Engineer: The target is a ribosomal L7Ae/L30e/S12e/Gadd45 family protein from Eubacteriales, possibly just one domain of it, and the binder is a nanobody.

Target sequence: MDNRLLSLLGIARRAGKLCLGSDAVQETALKGGCPLILFASDLSPRTARTVLAAAAKGNVETATLRENMDEIGCAIGKRTGVIAVNDKGFAKKLLALNAED

Starting nanobody: QVQLVESGGGLVQAGDSLRLSCAASGRTSFLLIMAWFRQAPGKEREFVAAIVLLDGSTYYADSVRGRFTISKDNAKNTVNLRMNSLKSEDTAIYYCAAITTGLLSGLVSPEIYKYWGQGTQVTVSS

Where is the site?

Analyst: It centers on the target's Glu61 to Leu65 strand, flanked by Phe39, loop residues Asn59 and Arg66, and helices bearing Ala48, Arg49, Leu52 and Leu95. Numbering is sequential along each chain, not an antibody scheme. Every structure and binding outcome here is computed rather than measured.

Engineer: Each trial edits the working design, the best so far. What does L54K do? The binder's Leu54, in CDR2, rests on target Phe39 and Ala48.

Analyst: The variant is predicted to bind far more weakly, and no reliable pose emerges. A charge probably sits badly against those nonpolar side chains.

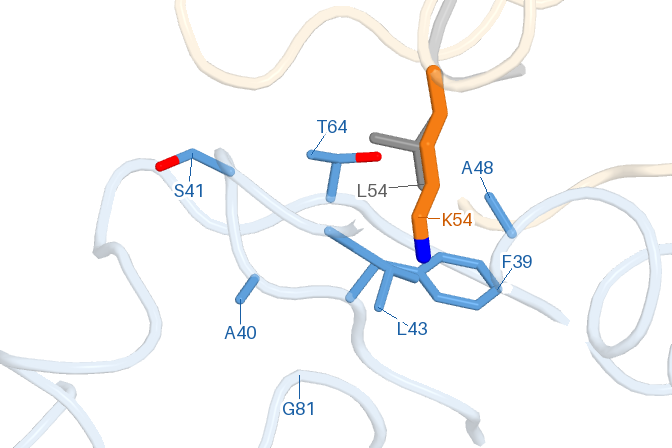
L54K laid onto the earlier pose near target Phe39 and Ala48, with the old side chain gray, the new one orange and target residues blue. Throughout, dashed lines are the polar contacts of just the one model drawn; the text follows the consensus of the predictions, so the two can differ.

Engineer: And T100Q? Thr100, in CDR3, only grazes target Thr62, Ala63 and Thr64.

Analyst: Predicted binding is about the same, so threonine stays. Gln100 forms a backbone hydrogen bond with target Thr64, which needs no particular side chain.

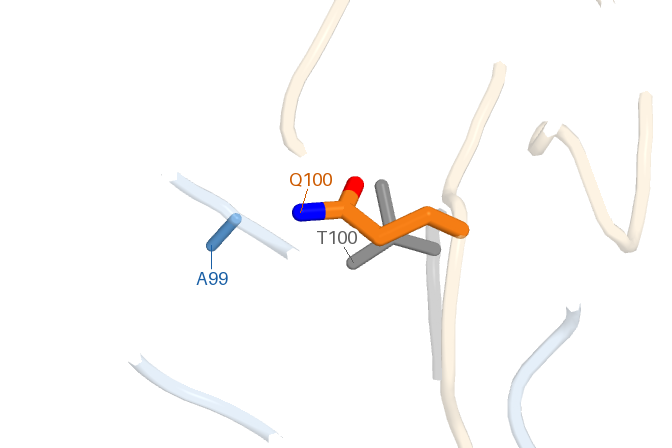
T100Q with target Ala99.

Engineer: What about G102D+S105K in CDR3? Gly102 pairs backbone to backbone with target Thr62, and Ser105 brushes target Asn59.

Analyst: Together they are expected to hurt badly, leaving no dependable pose. Aspartate might disturb the pairing or be repelled by target Glu61, but the edits cannot be separated.

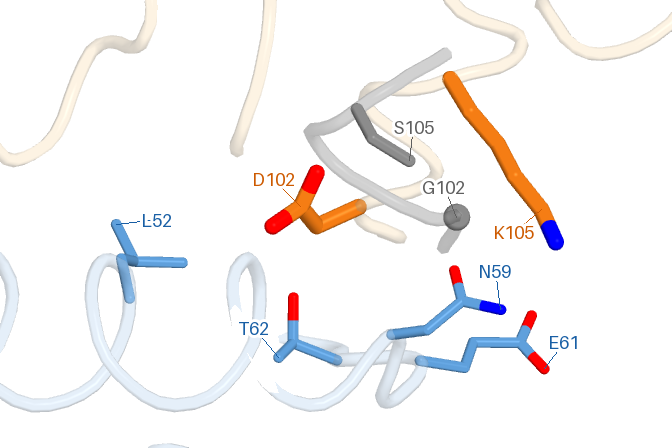
G102D+S105K with target Asn59, Glu61 and Thr62.

Engineer: In CDR1, Leu32 lightly touches target Thr62 and Thr64. How does L32I fare?

Analyst: It is predicted to bind much more weakly, with an uncertain pose. Isoleucine is just as nonpolar, so its branching near the backbone may be the problem.

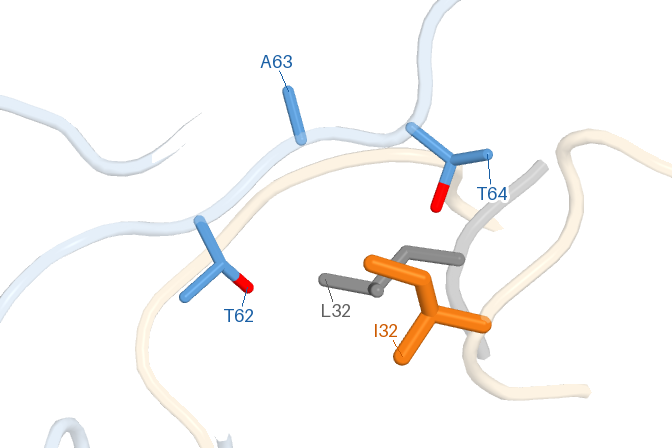
L32I with target Thr62, Ala63 and Thr64.

Engineer: Leu103, in CDR3, lies against target Asn59, Val60 and Glu61. What comes of L103R?

Analyst: This is predicted to bind far more tightly and becomes the working design. Arg103 contacts target Asn59 and Glu61 and hydrogen-bonds to the Asn59 backbone, while binder Gly102 gains a bond to target Thr62. A positive side chain likely suits this polar, acidic patch.

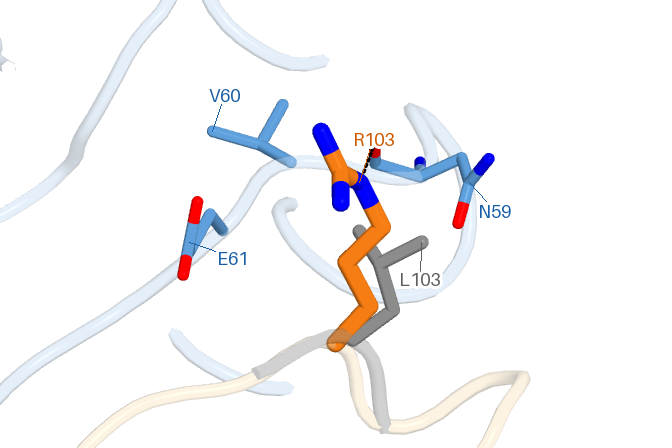
L103R with target Asn59, Val60 and Glu61.

Engineer: And D55F? Asp55, in CDR2, sits against target Ala48, Arg49 and Leu52.

Analyst: It is expected to hurt, despite new polar contacts from CDR3. Phe55 keeps target Arg49 and Leu52 but loses Ala48, so the ring may be too bulky for this helix face.

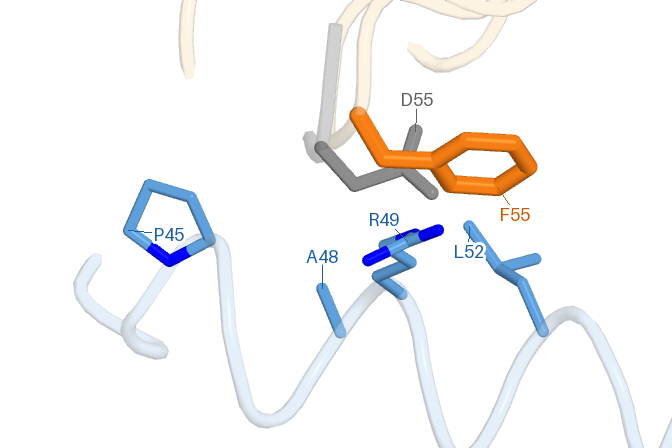
D55F with target Ala48, Arg49 and Leu52.

Engineer: What about L31I+S105M? Leu31, in CDR1, skims target Thr64, and Ser105 now hydrogen-bonds to target Asn59.

Analyst: The pair is predicted to bind far more weakly. Ile31 has no stable contact, Met105 gives up the hydrogen bond and merely grazes target Ala56, and binder Asp55 slips off target Ala48 and Leu52. Either edit could be responsible.

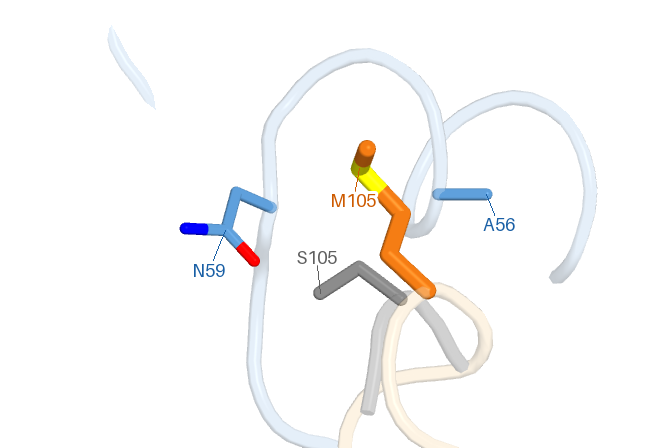
S105M with target Ala56 and Asn59.

Engineer: How about L32N, at that leucine brushing target Thr62 and Thr64?

Analyst: Asparagine is expected to hurt greatly, and the complex cannot be modelled with confidence. The position may need nonpolar bulk of a suitable shape.

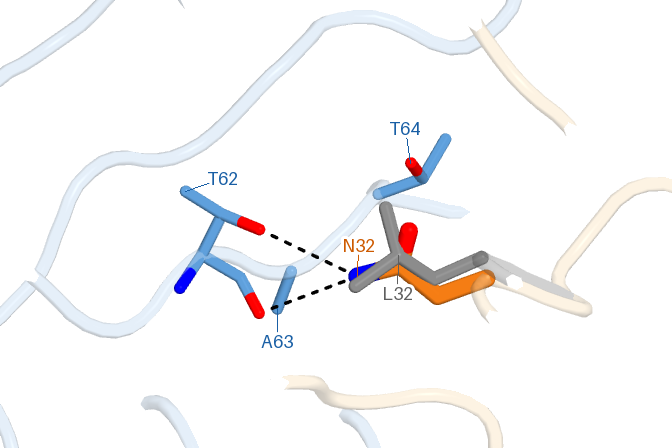
L32N with target Thr62, Ala63 and Thr64.

Engineer: And L31Q, where the leucine just reaches target Thr64?

Analyst: Predicted binding is much weaker, with no trustworthy pose. So light a contact doesn't explain that; Leu31 may help shape CDR1.

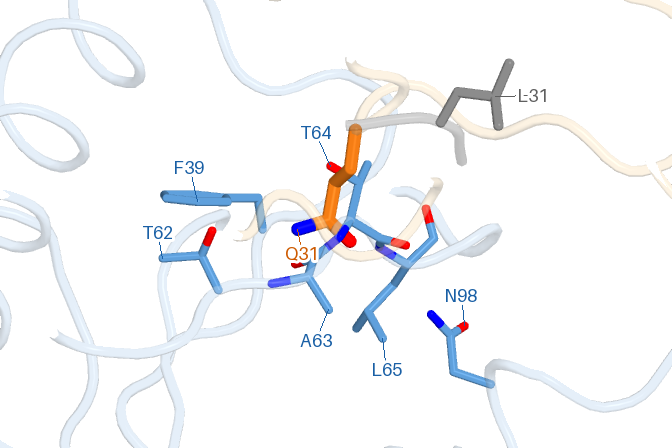
L31Q laid onto the earlier pose near target Phe39, Thr64 and Leu65.

Engineer: What does S105Y do, replacing the serine bonded to target Asn59?

Analyst: That variant is predicted to bind far more weakly. Tyr105 hardly meets target Asn59 and the hydrogen bond is gone. Serine's short reach probably places its hydroxyl where tyrosine cannot.

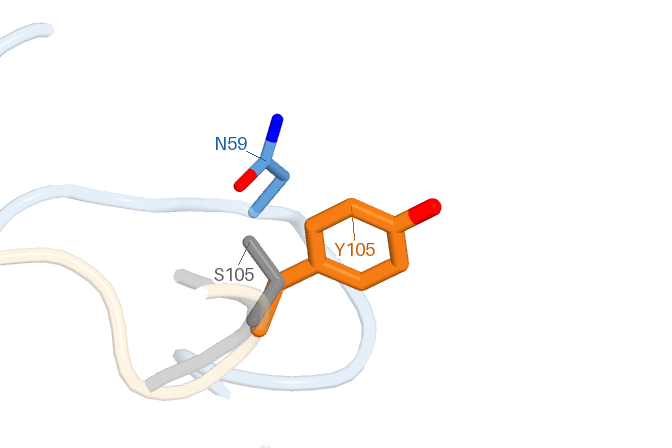
S105Y with target Asn59.

Engineer: Now D55A, at the aspartate against target Ala48, Arg49 and Leu52?

Analyst: It is expected to help and joins the working design. Ala55 nestles against target Ala48 and Arg49, with its backbone hydrogen-bonded to Arg49, and binder Val52 now meets target Leu52. A small side chain seems to let CDR2 settle against the helix.

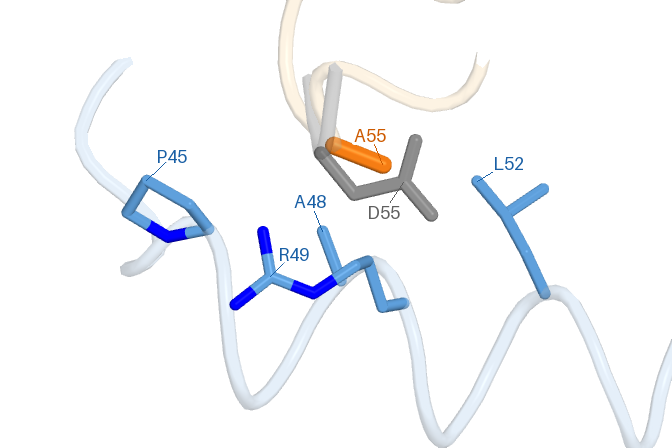
D55A with target Ala48, Arg49 and Leu52.

Engineer: And R103K? Arg103 touches target Asn59 and Glu61 and bonds to the Asn59 backbone.

Analyst: Predicted binding is essentially unchanged, and arginine stays. Lys103 keeps both contacts without the hydrogen bond, suggesting that length and positive charge matter more than that bond.

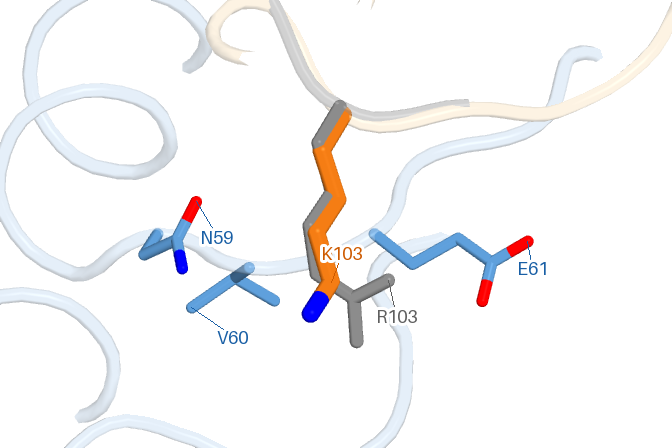
R103K with target Asn59, Val60 and Glu61.

Engineer: The binder's Thr101, in CDR3, hydrogen-bonds to target Glu61 and the Thr62 backbone, and touches Ala63 and Leu95. What about T101L?

Analyst: The edit is expected to hurt severely. Leu101 lies against target Glu61 and Leu95, but both hydrogen bonds vanish. A new salt bridge from binder Arg27 to target Asp101 apparently cannot make up for the missing hydroxyl.

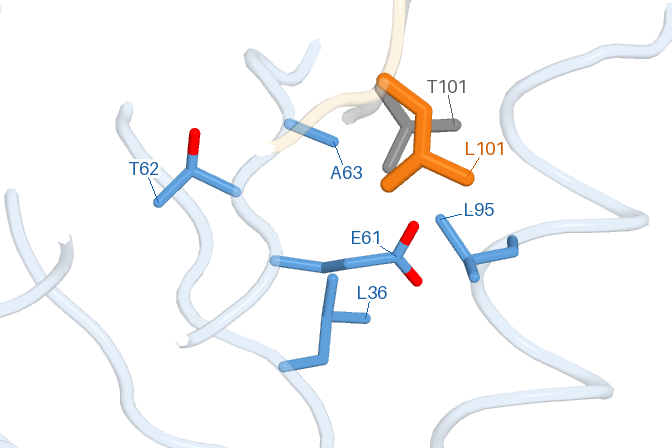
T101L with target Glu61, Thr62, Ala63 and Leu95.

Engineer: What happens with L32E, replacing the leucine that grazes target Thr62 and Thr64?

Analyst: It is predicted to bind much more weakly. Glu32 touches target Ala63 and hydrogen-bonds to Thr64, but binder Thr101 loses its hold on target Thr62, Ala63 and Leu95. Burying a charge here probably costs more than the new bonds return.

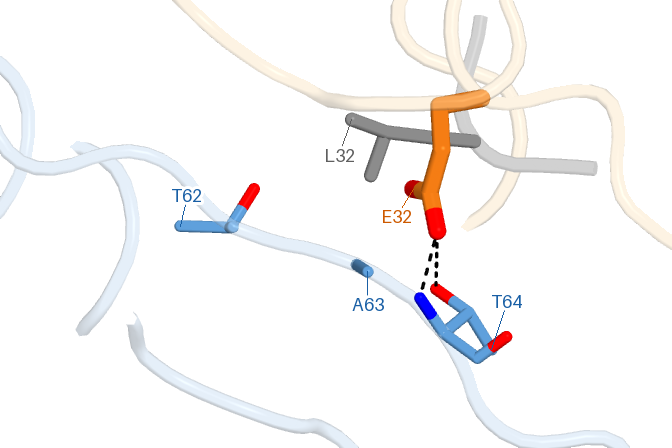
L32E with target Thr62, Ala63 and Thr64.

Engineer: And L32F, at the same lightly touching leucine?

Analyst: Phenylalanine is expected to help, and it is carried forward. Phe32 presses on target Leu52, Thr62 and Ala63, and binder Leu104 gains contact with Leu52, though binder Gly102 loses one bond to Thr62. The ring likely fills space between helix and strand that shorter or polar residues cannot fill well.

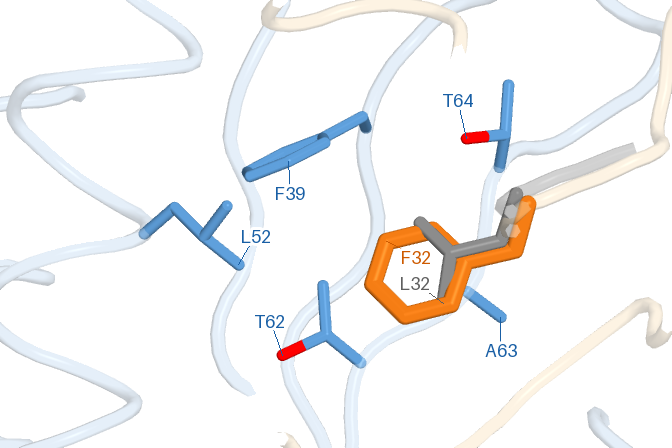
L32F with target Phe39, Leu52, Thr62 and Ala63.

Engineer: What about A55F? Ala55 touches target Ala48 and has that backbone bond to Arg49.

Analyst: This one is predicted to bind far more weakly. Phe55 adds target Leu52 but loses the backbone bond, and binder Leu54 leaves target Leu43. Bulk again seems to unseat CDR2.

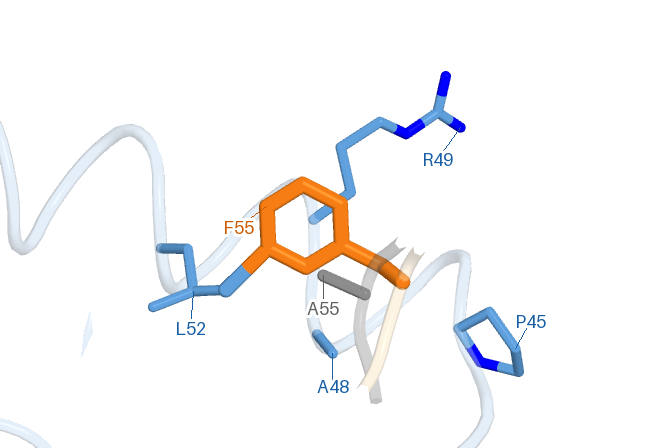
A55F with target Ala48, Arg49 and Leu52.

Engineer: The binder's Val52, in CDR2, leans on the target's Leu52. How does V52M do?

Analyst: It is expected to hurt. Met52 keeps that contact, but binder Leu104 loses its own with target Leu52, perhaps crowded out by the longer chain.

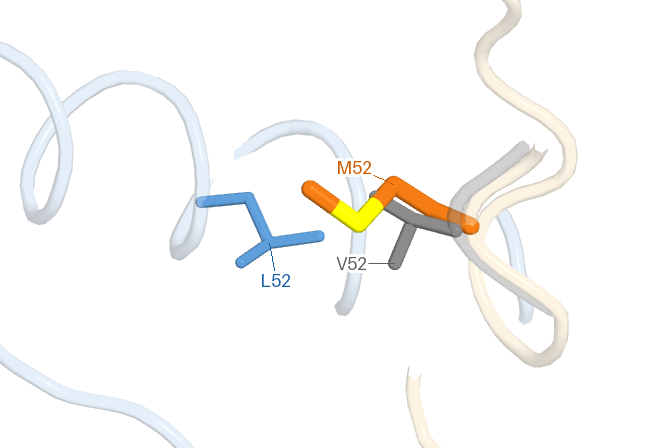
V52M with target Leu52.

Engineer: And F30N+T101S? Phe30, in CDR1, rests on target Arg66. Thr101 bonds to target Glu61 and Thr62 and touches Ala63 and Leu95.

Analyst: The pair is predicted to bind more tightly and enters the working design. Asn30 contacts target Leu65 and Arg66 and hydrogen-bonds to the side chain and backbone of Asn98. Ser101 keeps only the Glu61 bond and Ala63 contact. Elsewhere, binder Thr100 pairs with target Thr64, binder Lys114 forms a salt bridge with target Asp101, and binder Leu54 shifts from target Leu43 and Ala48 to Thr64. The added polar contacts may explain the gain, but neither edit can be credited alone.

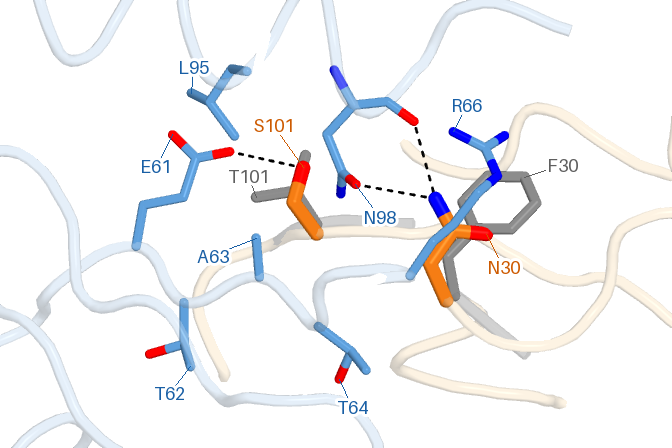
F30N+T101S with target Glu61, Ala63, Arg66 and Asn98.

Engineer: What about Y59V? The binder's Tyr59, in CDR2, only brushes target Leu52.

Analyst: Predicted binding is about level, so tyrosine stays. Val59 makes no lasting contact, suggesting this position contributes little.

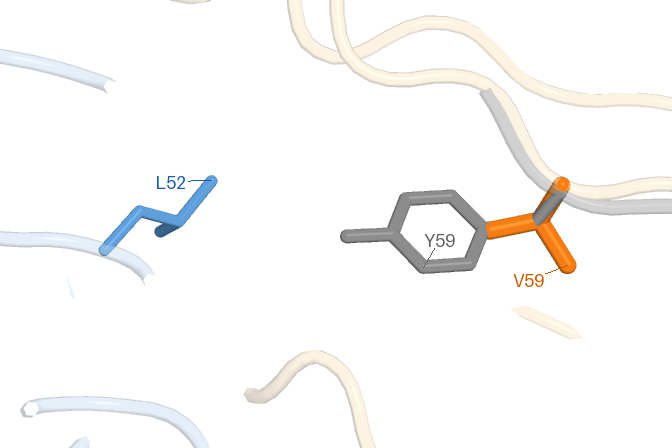
Y59V with target Leu52.

Engineer: Which design is best overall?

Analyst: The one carrying F30N+L32F+D55A+T101S+L103R. It is predicted to bind far more tightly than the start, with a confidently modelled interface.

Its sequence: QVQLVESGGGLVQAGDSLRLSCAASGRTSNLFIMAWFRQAPGKEREFVAAIVLLAGSTYYADSVRGRFTISKDNAKNTVNLRMNSLKSEDTAIYYCAAITSGRLSGLVSPEIYKYWGQGTQVTVSS

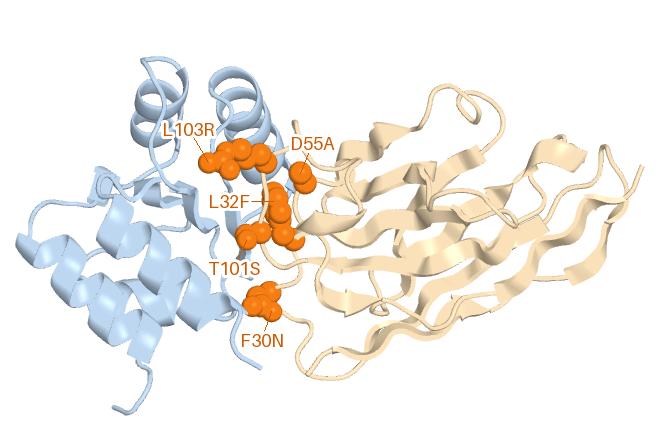
The whole final complex, target pale blue and binder pale orange, with side chains that differ from the start as orange spheres.

Engineer: So what does this target want from a binder?

Analyst: The predictions favor CDR3 running along the target's strand, with binder Thr100 and Gly102 pairing with the backbones of target Thr64 and Thr62. Around that, they favor a small hydroxyl at binder position 101 for target Glu61, a long positive side chain at 103 beside it, and serine at 105 for target Asn59.

Target Leu52 anchors a nonpolar cluster of binder Phe32, Val52 and Leu104. Binder position 54 does best nonpolar against target Phe39, position 55 small against the helix, and position 31 as leucine. Binder Asn30 suits target Asn98, though it appears only alongside Ser101.

The predictions disfavor lysine at binder position 54, bulk at 55, 101 or 105, methionine at 52, and isoleucine or polar residues at 32, even one that adds hydrogen bonds.